The target is the dual-specificity RNA methyltransferase RlmN of Anaeromyxobacter dehalogenans, or possibly one domain of it. The site considered here is a largely polar surface of loops and helices, rich in arginine, and the binder is a 72-residue miniprotein.

Target sequence: MDVLHDDTPDLRSLPQERLASLIAGLGEKPFRARQVYRWLHLRGAASLEEMTDVPRALRERLAEGTRLTTLERATEQRSADGTIKWTWRTRDGKLVESVYLPETDRKTLCVSTQVGCAVGCTFCMTGTMGLARNLEPGEIVDQVHRANRRLIELGEGEGPRPLTNLVFMGMGEPLANYRSLKVALDLLLSEDGPNFSHRHVTVSTSGLVPVMRRLGEETQVKLAVSLNATTDAQRDAIMPINRRYPLAELLRACREFPMKQGRRITFEYVMLGGVNDAPEDAERLARLLRGIPAKVNLIPYNENPGLGFAAPAPGAVERFRDLLVARNVTAVVRKNRGTDIAAACGQLAAEGGPGDPRRRAAAALTGTPAAG

Starting binder sequence: MTINQAIEQIFKEFGPIEFFADLDAKIQEKLTDKEAKEFLEYLREKGVTKENSNLDKLLKLLEEFVELKKKQ

This is the structural model for those sequences.
């Protein structure tokens, strides 16, 4: 029986003030709400039983009237380059993925915001859907808590919360799930929780333009845009959202994006040989980015799953980068990470093949988010 | 029922819809959890089916629903 259809509140999904109201409604003092909040979000408790300094009577009252989202680790794959991909199982049996990216000076988790279509591949091959369901706030934040605890078990990093950086570049379009994303960001950046710095948190979008402004107004996190093209004809062909929000609208939203002084929008650009990698594309890209504080991450396509795309010719990526630099655009070439376990940019979208119509857009992981 | 559960049910009953992400985001912007459940019932009352649904129709119905709630 799937109990996720009842109206029982999920403790891990509640904003701090709503948790406080729930605890107050049980007749408890405000310090109890803060105590429970810290177990949920600072310590990442997997269950009420872990909250040993919370009175048993309160824990029993919470168990009767609430539930607690805790993701179950279904799989763990470790790359030769140190990347780790986890598949988590939700309470309703869906699968979501997170990717840990170890680097010299940071430990990044790539976090999912929607359920992808990989849940039931044989029954889903009829092509019915975009099918993502939104993750609840607790399902978003618990990826971080479960990853932190697993990293400690694996000896990766120091202290109770090894992760330092978050990128919302996993499954789903984060801005389509903005309400849950916003709650999750508040919980993750809270001084009473994991306390991630907003400078180390990046939200990616393929270009859901109407929501981009809200992100900049309501949060201080960094923005990344999956661009991948310099004309609407190119972008329509490889990113269907462009038919809804063309380049002019997307780039206008970027120019109007509220930004902290000194910040840049990171533009992700997957280099597809013979498609978007011509010198003319670099010249056009430089013009498109005028008036935007921008950084470009160039990601050479090295996937070869028979999708009809090729890697750029030798020297093409460097020539493209050099043209951008000559036009005063910051551009860096990025290596893919975790390719041996299908955790790299584009690989999450490519694994399902033509028979899996519910694959998300190719908003795949980048190898070095902090360089952006 | 959370707003996300209501959105999931709308997708199941009336999808597929190209650019569903737009409707998803607009529902989350405009409606409370309770109103999202009521919007699901409103779509049923208006005779929406998988066969007659599309983004423009559902966005129009959302706008109408929001105006109705303002009068309450």
């Amino acid at each position: 029986m799937d109990v996720l259809h009842d109206d029982t509140p999920d403790l891990r999904s509640l904003p701090q003030e709503r948790l406080a109201s729930l605890i107050a409604g049980l007749g408890e003092k405000p310090f109890r709400a803060r105590q429970v909040y810290r177990w949920l979000h600072l310590r990442g408790a997997a269950s009420l039983e872990e909250m040993t300094d919370v009175p048993r009577a309160l824990r029993e009252r919470l168990a009767e009237g609430t539930r607690l989202t805790t993701l179950e680790r279904a799989t763990e794959q470790r790359s030769a380059d140190g990347t780790i991909k986890w598949t988590w199982r939700t309470r309703d049996g869906k699968l979501v993925e997170s990717v840990y990216l170890p680097e010299t000076d940071r430990k990044t988790l790539c976090v999912s915001t929607q359920v992808g279509c990989a849940v039931g591949c044989t029954f889903c091959m009829t092509g019915t859907m975009g099918l993502a369901r939104n993750l609840e706030p607790g399902e978003i934040v618990d990826q971080v808590h479960r990853a932190n605890r697993r990293l400690i078990e694996l000896g990766e990093g120091e202290g109770p919360r090894p992760l330092t950086n978050l990128v919302f570049m996993g499954m789903g379009e984060p801005l389509a799930n903005y309400r849950s994303l916003k709650v999750a960001l508040d919980l993750l950046l809270s001084e009473d929780g994991p306390n991630f710095s907003h400078r180390h948190v990046t939200v990616s979008t393929s270009g859901l333009v109407p929501v981009m402004r809200r992100l900049g107004e309501e949060t201080q996190v960094k923005l990344a845009v999956s661009l991948n093209a310099t004309t609407d004809a190119q972008r329509d062909a490889i990113m269907p959202i462009n038919r809804r929000y063309p380049l002019a609208e997307l780039l206008r939203a970027c120019r109007e994006f509220p930004m902290k002084q000194g910040r840049r929008i990171t533009f992700e650009y997957v280099m597809l040989g013979g498609v978007n990698d011509a010198p003319e594309d670099a010249e056009r890209l430089a013009r498109l980015l005028r008036g935007i504080p921008a950084k470009v991450n160039l990601i050479p396509y090295n996937e070869n799953p028979g999708l009809g795309f090729a890697a750029p010719a030798p020297g093409a990526v460097e020539r493209f980068r050099d043209l951008l630099v000559a036009r005063n655009v910051t551009a860096v070439v990025r290596k893919n990470r975790g390719t041996d376990i299908a955790a790299a940019c584009g690989q999450l979208a490519a694994e399902g093949g033509p028979g899996d119509p519910r694959r998300r857009a190719a908003a795949a992981l980048t190898g070095t988010p902090a360089a952006g | 029922m959370t707003i996300n559960q209501a959105i999931e049910q709308i997708f199941k009953e009336f999808g597929p819809i190209e650019f569903f992400a737009d409707l998803d985001a607009k529902i989350q912007e405009k409606l409370t959890d309770k109103e999202a459940k009521e919007f699901l019932e409103y779509l049923r009352e208006k005779g929406v089916t998988k066969e007659n649904s599309n983004l423009d129709k559902l966005l129009k119905l959302l706008e109408e629903f929001v105006e109705l709630k303002k009068k309450q």

All structures and effects on binding described here are inferred by computation, and none has been observed experimentally. Each step mutates the parent sequence, meaning the best design up to that point.

## Step 1: position 3

Binder isoleucine 3, which lies in the first helix against target Arg179, is mutated to glutamate. The change is expected to reduce affinity sharply, and the parent sequence is kept. The mutant cannot be placed reliably on the target. Although glutamate could in principle pair with arginine, the nonpolar contact of isoleucine appears more useful here.

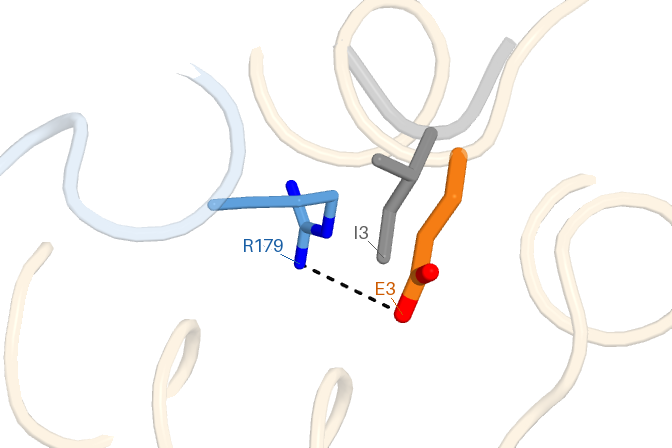
Isoleucine 3 to glutamate beside target Arg179, with the old side chain in gray, the new one in orange and the target in blue. Throughout, dashed lines are the polar contacts of just the one model drawn; the description keeps to bonds found in a majority of the models.

## Step 2: position 22

In the binder's second helix, aspartate 22 is mutated to leucine. The aspartate rests against target Arg244 and Tyr245, forming a salt bridge with the first and a hydrogen bond with the second. A large loss is predicted, and the mutation is dropped. No dependable binding geometry emerges, plausibly because leucine, though similar in shape, can supply neither polar interaction.

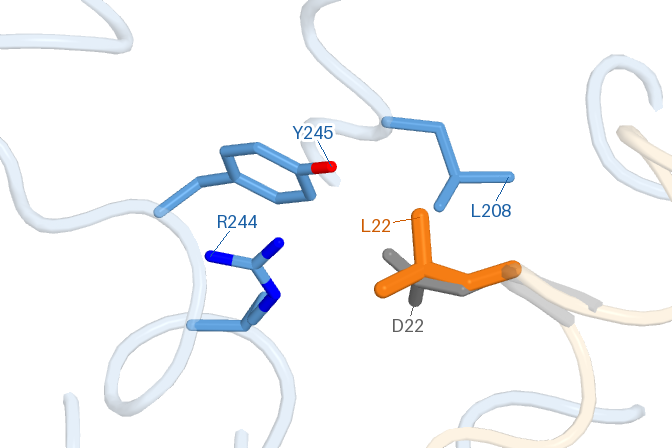
Aspartate 22 to leucine, with target Leu208, Arg244 and Tyr245.

## Step 3: position 4

Binder asparagine 4, a first-helix residue hydrogen-bonded to target Asn134, Glu136 and Ser180, is mutated to aspartate. Predicted affinity falls steeply, so Asn4 stays. The modelled complex is too uncertain to assign contacts. Aspartate lacks the amide's hydrogen-bond donor and would bring a negative charge next to Glu136, either of which could explain the result.

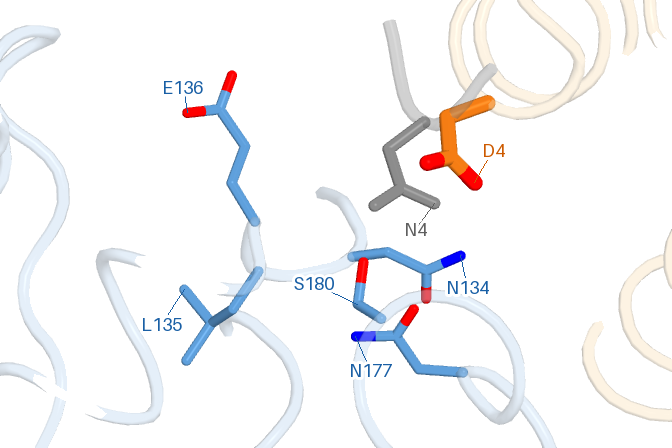
Asparagine 4 to aspartate, with target Asn134, Glu136 and Ser180.

## Step 4: position 31

Leucine 31, in a binder loop, is mutated to tyrosine. Its backbone forms a hydrogen bond with target Arg179. Affinity is expected to remain about the same, and the parent sequence stands. Tyr31 keeps that bond, as suits a contact made by the main chain, while binder Phe19 gains contact with target Ile241 to no evident benefit.

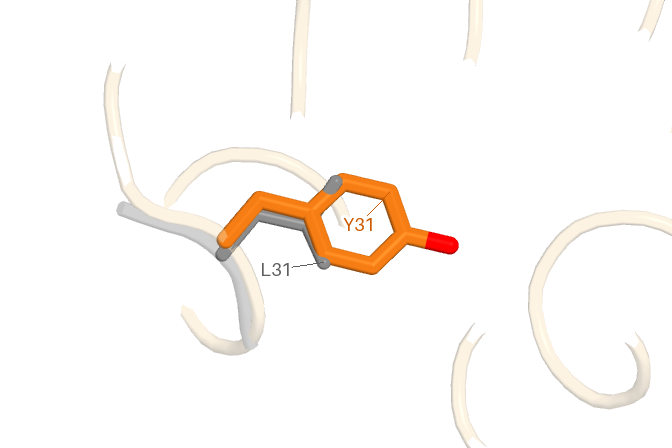
Leucine 31 to tyrosine, with no target residue near enough to be drawn.

## Step 5: position 8

Glutamate 8 of the binder's first helix is mutated to tryptophan. The glutamate lies along target Arg133, close to the like charge of target Asp92. The outcome is a large predicted loss, and Glu8 is retained. No trustworthy placement is found for the mutant. The bulky indole may fit poorly, or the acid may be needed beside Arg133.

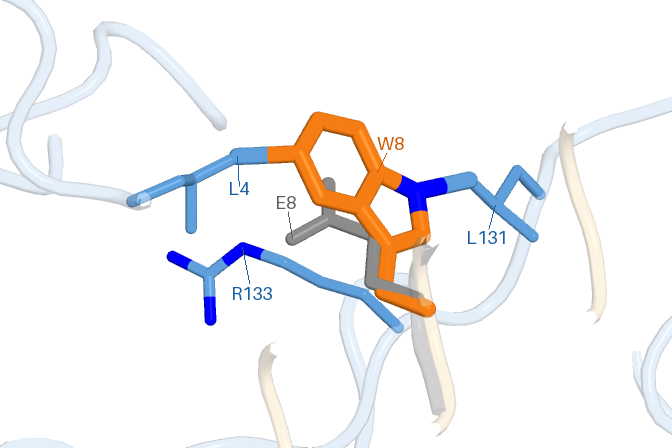
Glutamate 8 to tryptophan, with target Leu4, Leu131 and Arg133.

## Step 6: positions 7, 17 and 24

Three binder mutations are combined: isoleucine 7 to asparagine, isoleucine 17 to methionine and aspartate 24 to asparagine. Ile7, in the first helix, only grazes target Asn134; Ile17, in a loop, has no consistent partner; and Asp24, in the second helix, hydrogen-bonds to Asn134. Together they are expected to enhance affinity, and this variant becomes the parent sequence.

Asn7 still grazes Asn134, and Met17 brushes target Met129. Asn24 keeps the bond to Asn134 and adds one to the backbone of target Ala176, while binder Gln28 trades its bond to that backbone for one to target Asn177. An amide at position 24 can donate a hydrogen bond where a carboxylate cannot, but this step alone does not separate the three mutations.

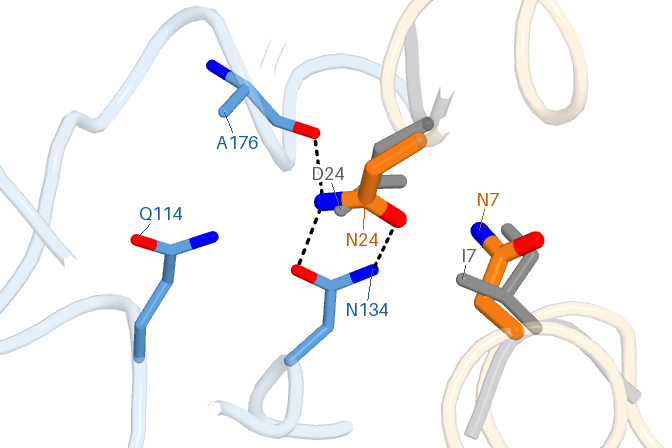
Aspartate 24 to asparagine and isoleucine 7 to asparagine, with target Gln114, Asn134 and Ala176.

## Step 7: position 17

Binder methionine 17, in marginal contact with target Met129, is returned to isoleucine. No appreciable change is predicted, so Met17 remains in the parent sequence. Ile17 again finds no lasting contact, and the result suggests that methionine contributes little to the predicted gain in step 6.

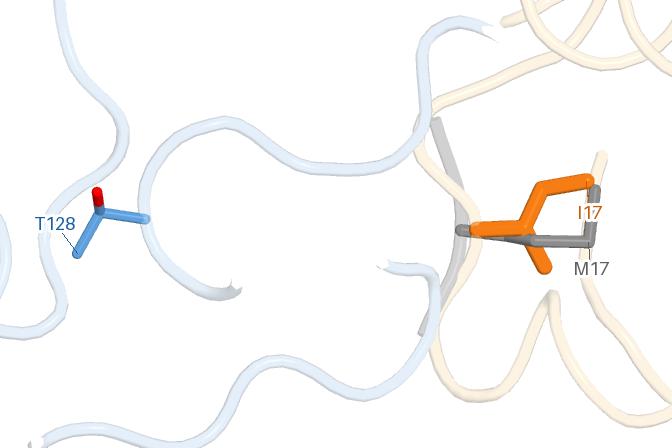
Methionine 17 to isoleucine, with target Thr128.

## Step 8: position 28

Glutamine 28, in the binder's second helix, is mutated to asparagine. It sits against target Asn177 and Arg179, hydrogen-bonding to Asn177 and to the backbone of Tyr178 and Arg179. The mutation is expected to reduce affinity and is not kept. Asn28 still touches Arg179 but bonds to the backbone of target Ala176 instead. Shorter by one methylene, the side chain probably cannot reach its former partners.

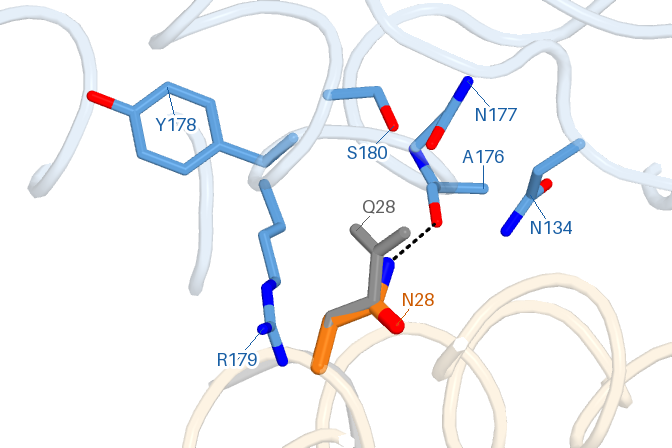
Glutamine 28 to asparagine, with target Asn134 and Ala176 through Ser180.

## Step 9: position 11

Binder phenylalanine 11, which projects from the first helix onto target Gly130 and Leu131, is mutated to isoleucine. Computed affinity is essentially unchanged, and the parent sequence is retained. Ile11 contacts Leu131 alone, suggesting that the aromatic ring and its contact with Gly130 are dispensable.

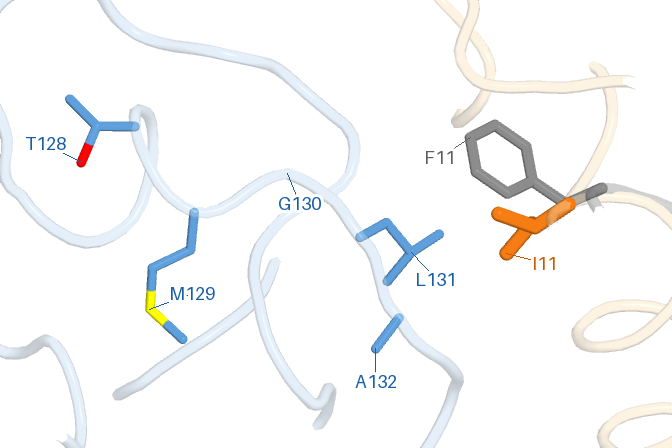
Phenylalanine 11 to isoleucine, with target Thr128 through Ala132.

## Step 10: position 11

The same phenylalanine 11, against target Gly130 and Leu131, is now mutated to leucine. The result is a predicted gain, and Leu11 enters the parent sequence. Like isoleucine, leucine touches Leu131 and gives up Gly130, so the contacts do not explain the difference between them. Branching farther from the backbone, leucine may suit the helix or the target surface better.

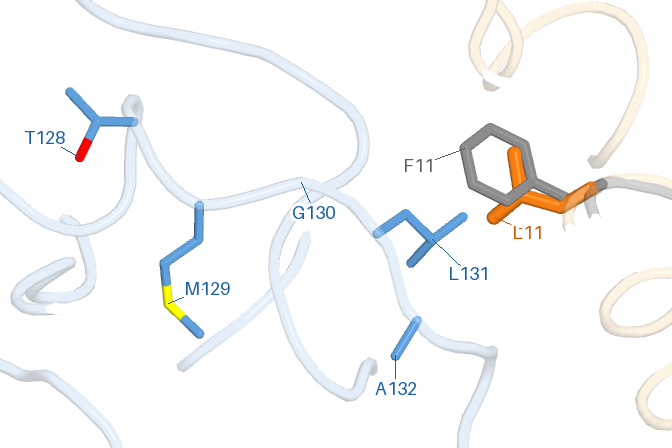
Phenylalanine 11 to leucine, with target Thr128 through Ala132.

## Step 11: positions 19, 22 and 28

This step mutates binder phenylalanine 19 to asparagine, aspartate 22 to phenylalanine and glutamine 28 to glutamate. The loop residue Phe19 leans on target Arg243 and Arg244, Asp22 bonds to target Arg244 and Tyr245, and Gln28 engages target Asn177 through Arg179. The combination is expected to reduce affinity greatly, and none of it is carried forward.

Asn19 bonds to the backbone of target Pro240 and Ile241, and binder Glu18 gains contact with Pro240. Phe22 stays against Arg244 and Tyr245 without the polar bonds, and Glu28 loses Asn177 and Tyr178. Farther away, binder Thr2 and Asn4 lose their hydrogen bonds to target Glu136. This widespread disruption may account for the outcome, but it cannot be assigned to any one mutation.

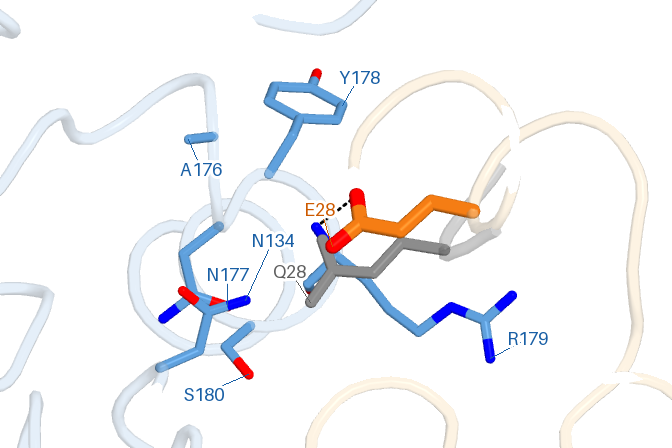
Glutamine 28 to glutamate, with target Asn134 and Ala176 through Ser180.

## Step 12: position 8

Binder glutamate 8, alongside target Arg133 and near Asp92, is mutated to aspartate. A large predicted loss follows, leaving the parent sequence as it is. Asp8 still touches Arg133 and is no longer close to Asp92, but binder Leu11 loses contact with target Leu131. Charge alone is evidently insufficient. Taken with the tryptophan result, this suggests that glutamate's length and slender shape help seat the first helix.

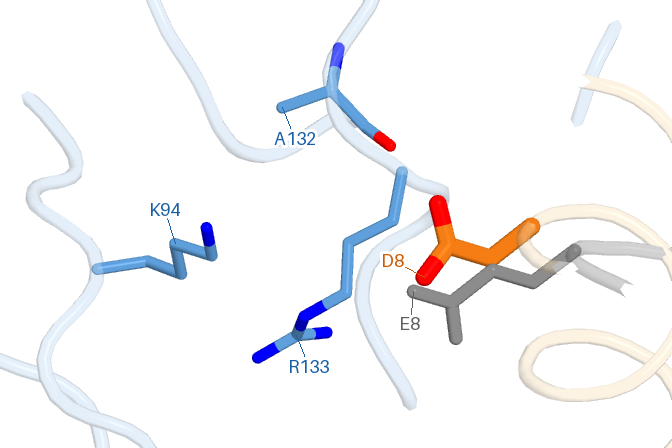
Glutamate 8 to aspartate, with target Lys94, Ala132 and Arg133.

## Step 13: position 22

Binder aspartate 22, with its salt bridge to target Arg244 and hydrogen bond to Tyr245, is mutated to phenylalanine on its own. Affinity is expected to drop severely, and Asp22 is kept. The ring lies against both target residues but makes neither bond. As with leucine, nonpolar bulk seems a poor substitute for the carboxylate.

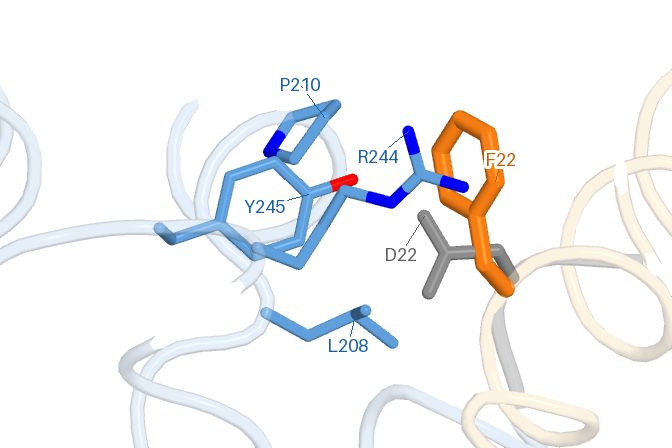
Aspartate 22 to phenylalanine, with target Leu208, Pro210, Arg244 and Tyr245.

## Step 14: position 28

Binder glutamine 28, bonded to target Asn177 and the backbone of Tyr178 and Arg179, is mutated to glutamate alone. The predicted loss is large, and the mutation is discarded. Glu28 keeps the backbone bonds but exchanges Asn177 for target Asn134, and binder Gln5 loses a bond to the backbone of target Leu4. Since asparagine also fares worse, the position probably needs both glutamine's reach and its neutral amide.

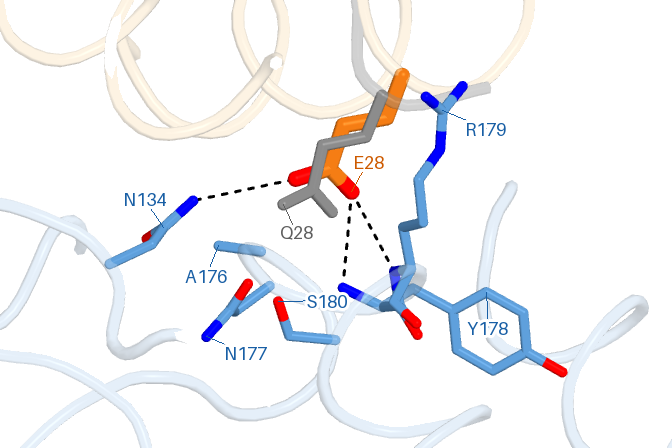
Glutamine 28 to glutamate, with target Asn134, Asn177, Tyr178 and Arg179.

## Step 15: position 4

Binder asparagine 4 is mutated to glutamate. In the parent sequence it hydrogen-bonds to target Asn134, Glu136, Ser180 and the backbone of Leu135. The change is expected to reduce affinity drastically and is not adopted. As with aspartate, no reliable complex is obtained. Acids of both lengths appear to conflict with Glu136, and neither replaces the amide as a donor.

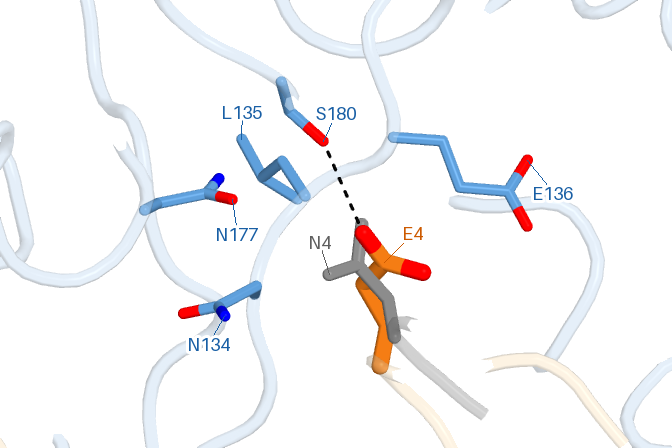
Asparagine 4 to glutamate, with target Asn134, Leu135, Glu136 and Ser180.

## Step 16: position 7

Binder asparagine 7, in faint contact with target Asn134, is returned to isoleucine. This is expected to enhance affinity, and the variant becomes the parent sequence. Ile7 touches Asn134 just as lightly, and binder Asn24 loses its bond to the backbone of target Ala176, so the contacts offer no explanation. Isoleucine may stabilize the binder's own helix or core.

Together with step 7, this points to Asn24 as the likely source of the predicted gain in step 6, although that mutation is never tested alone and its bond to Ala176 appears unnecessary.

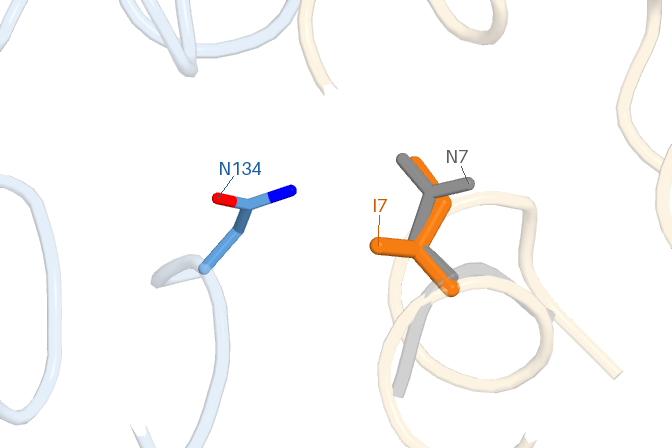
Asparagine 7 to isoleucine, with target Asn134.

## The resulting design

The best design is that of step 16, with a large predicted gain over the start and a confidently modelled interface. It carries phenylalanine 11 to leucine, isoleucine 17 to methionine and aspartate 24 to asparagine.

Final binder sequence: MTINQAIEQILKEFGPMEFFADLNAKIQEKLTDKEAKEFLEYLREKGVTKENSNLDKLLKLLEEFVELKKKQ

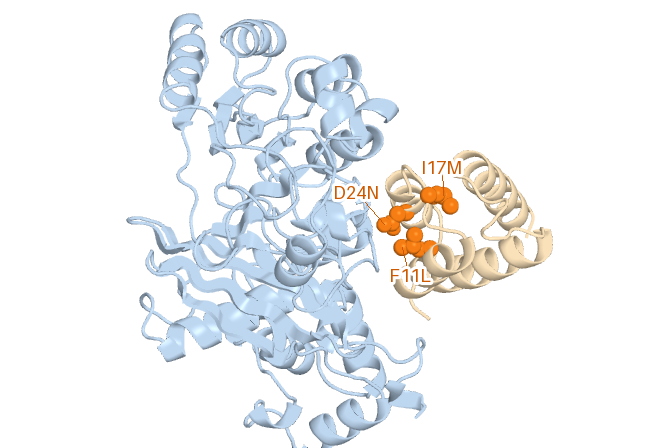
The whole final complex, with the target in pale blue, the binder in pale orange and the side chains that differ from the start as orange spheres.

The predictions favor a binder that meets this target with closely matched polar groups. Neutral amides suit the center of the site: Asn4 against target Asn134, Glu136 and Ser180, Gln28 along target Asn177 through Arg179, and probably Asn24 beside target Asn134 and Ala176. Acids are favored at two flanking positions, Asp22 against target Arg244 and Tyr245, and Glu8 along target Arg133. Binder Glu18 and Asp33 form salt bridges with target Arg243 and Arg179, respectively, although their contributions are untested.

Among the binder's nonpolar residues, the predictions favor Ile3 on target Arg179, Leu11 on target Leu131 and Ala132, and isoleucine over asparagine at position 7, while positions 17 and 31 tolerate the alternatives tried. They disfavor acids at binder positions 3, 4 and 28, hydrophobic replacements for Asp22, a bulky ring at position 8, and shortening of either Glu8 or Gln28.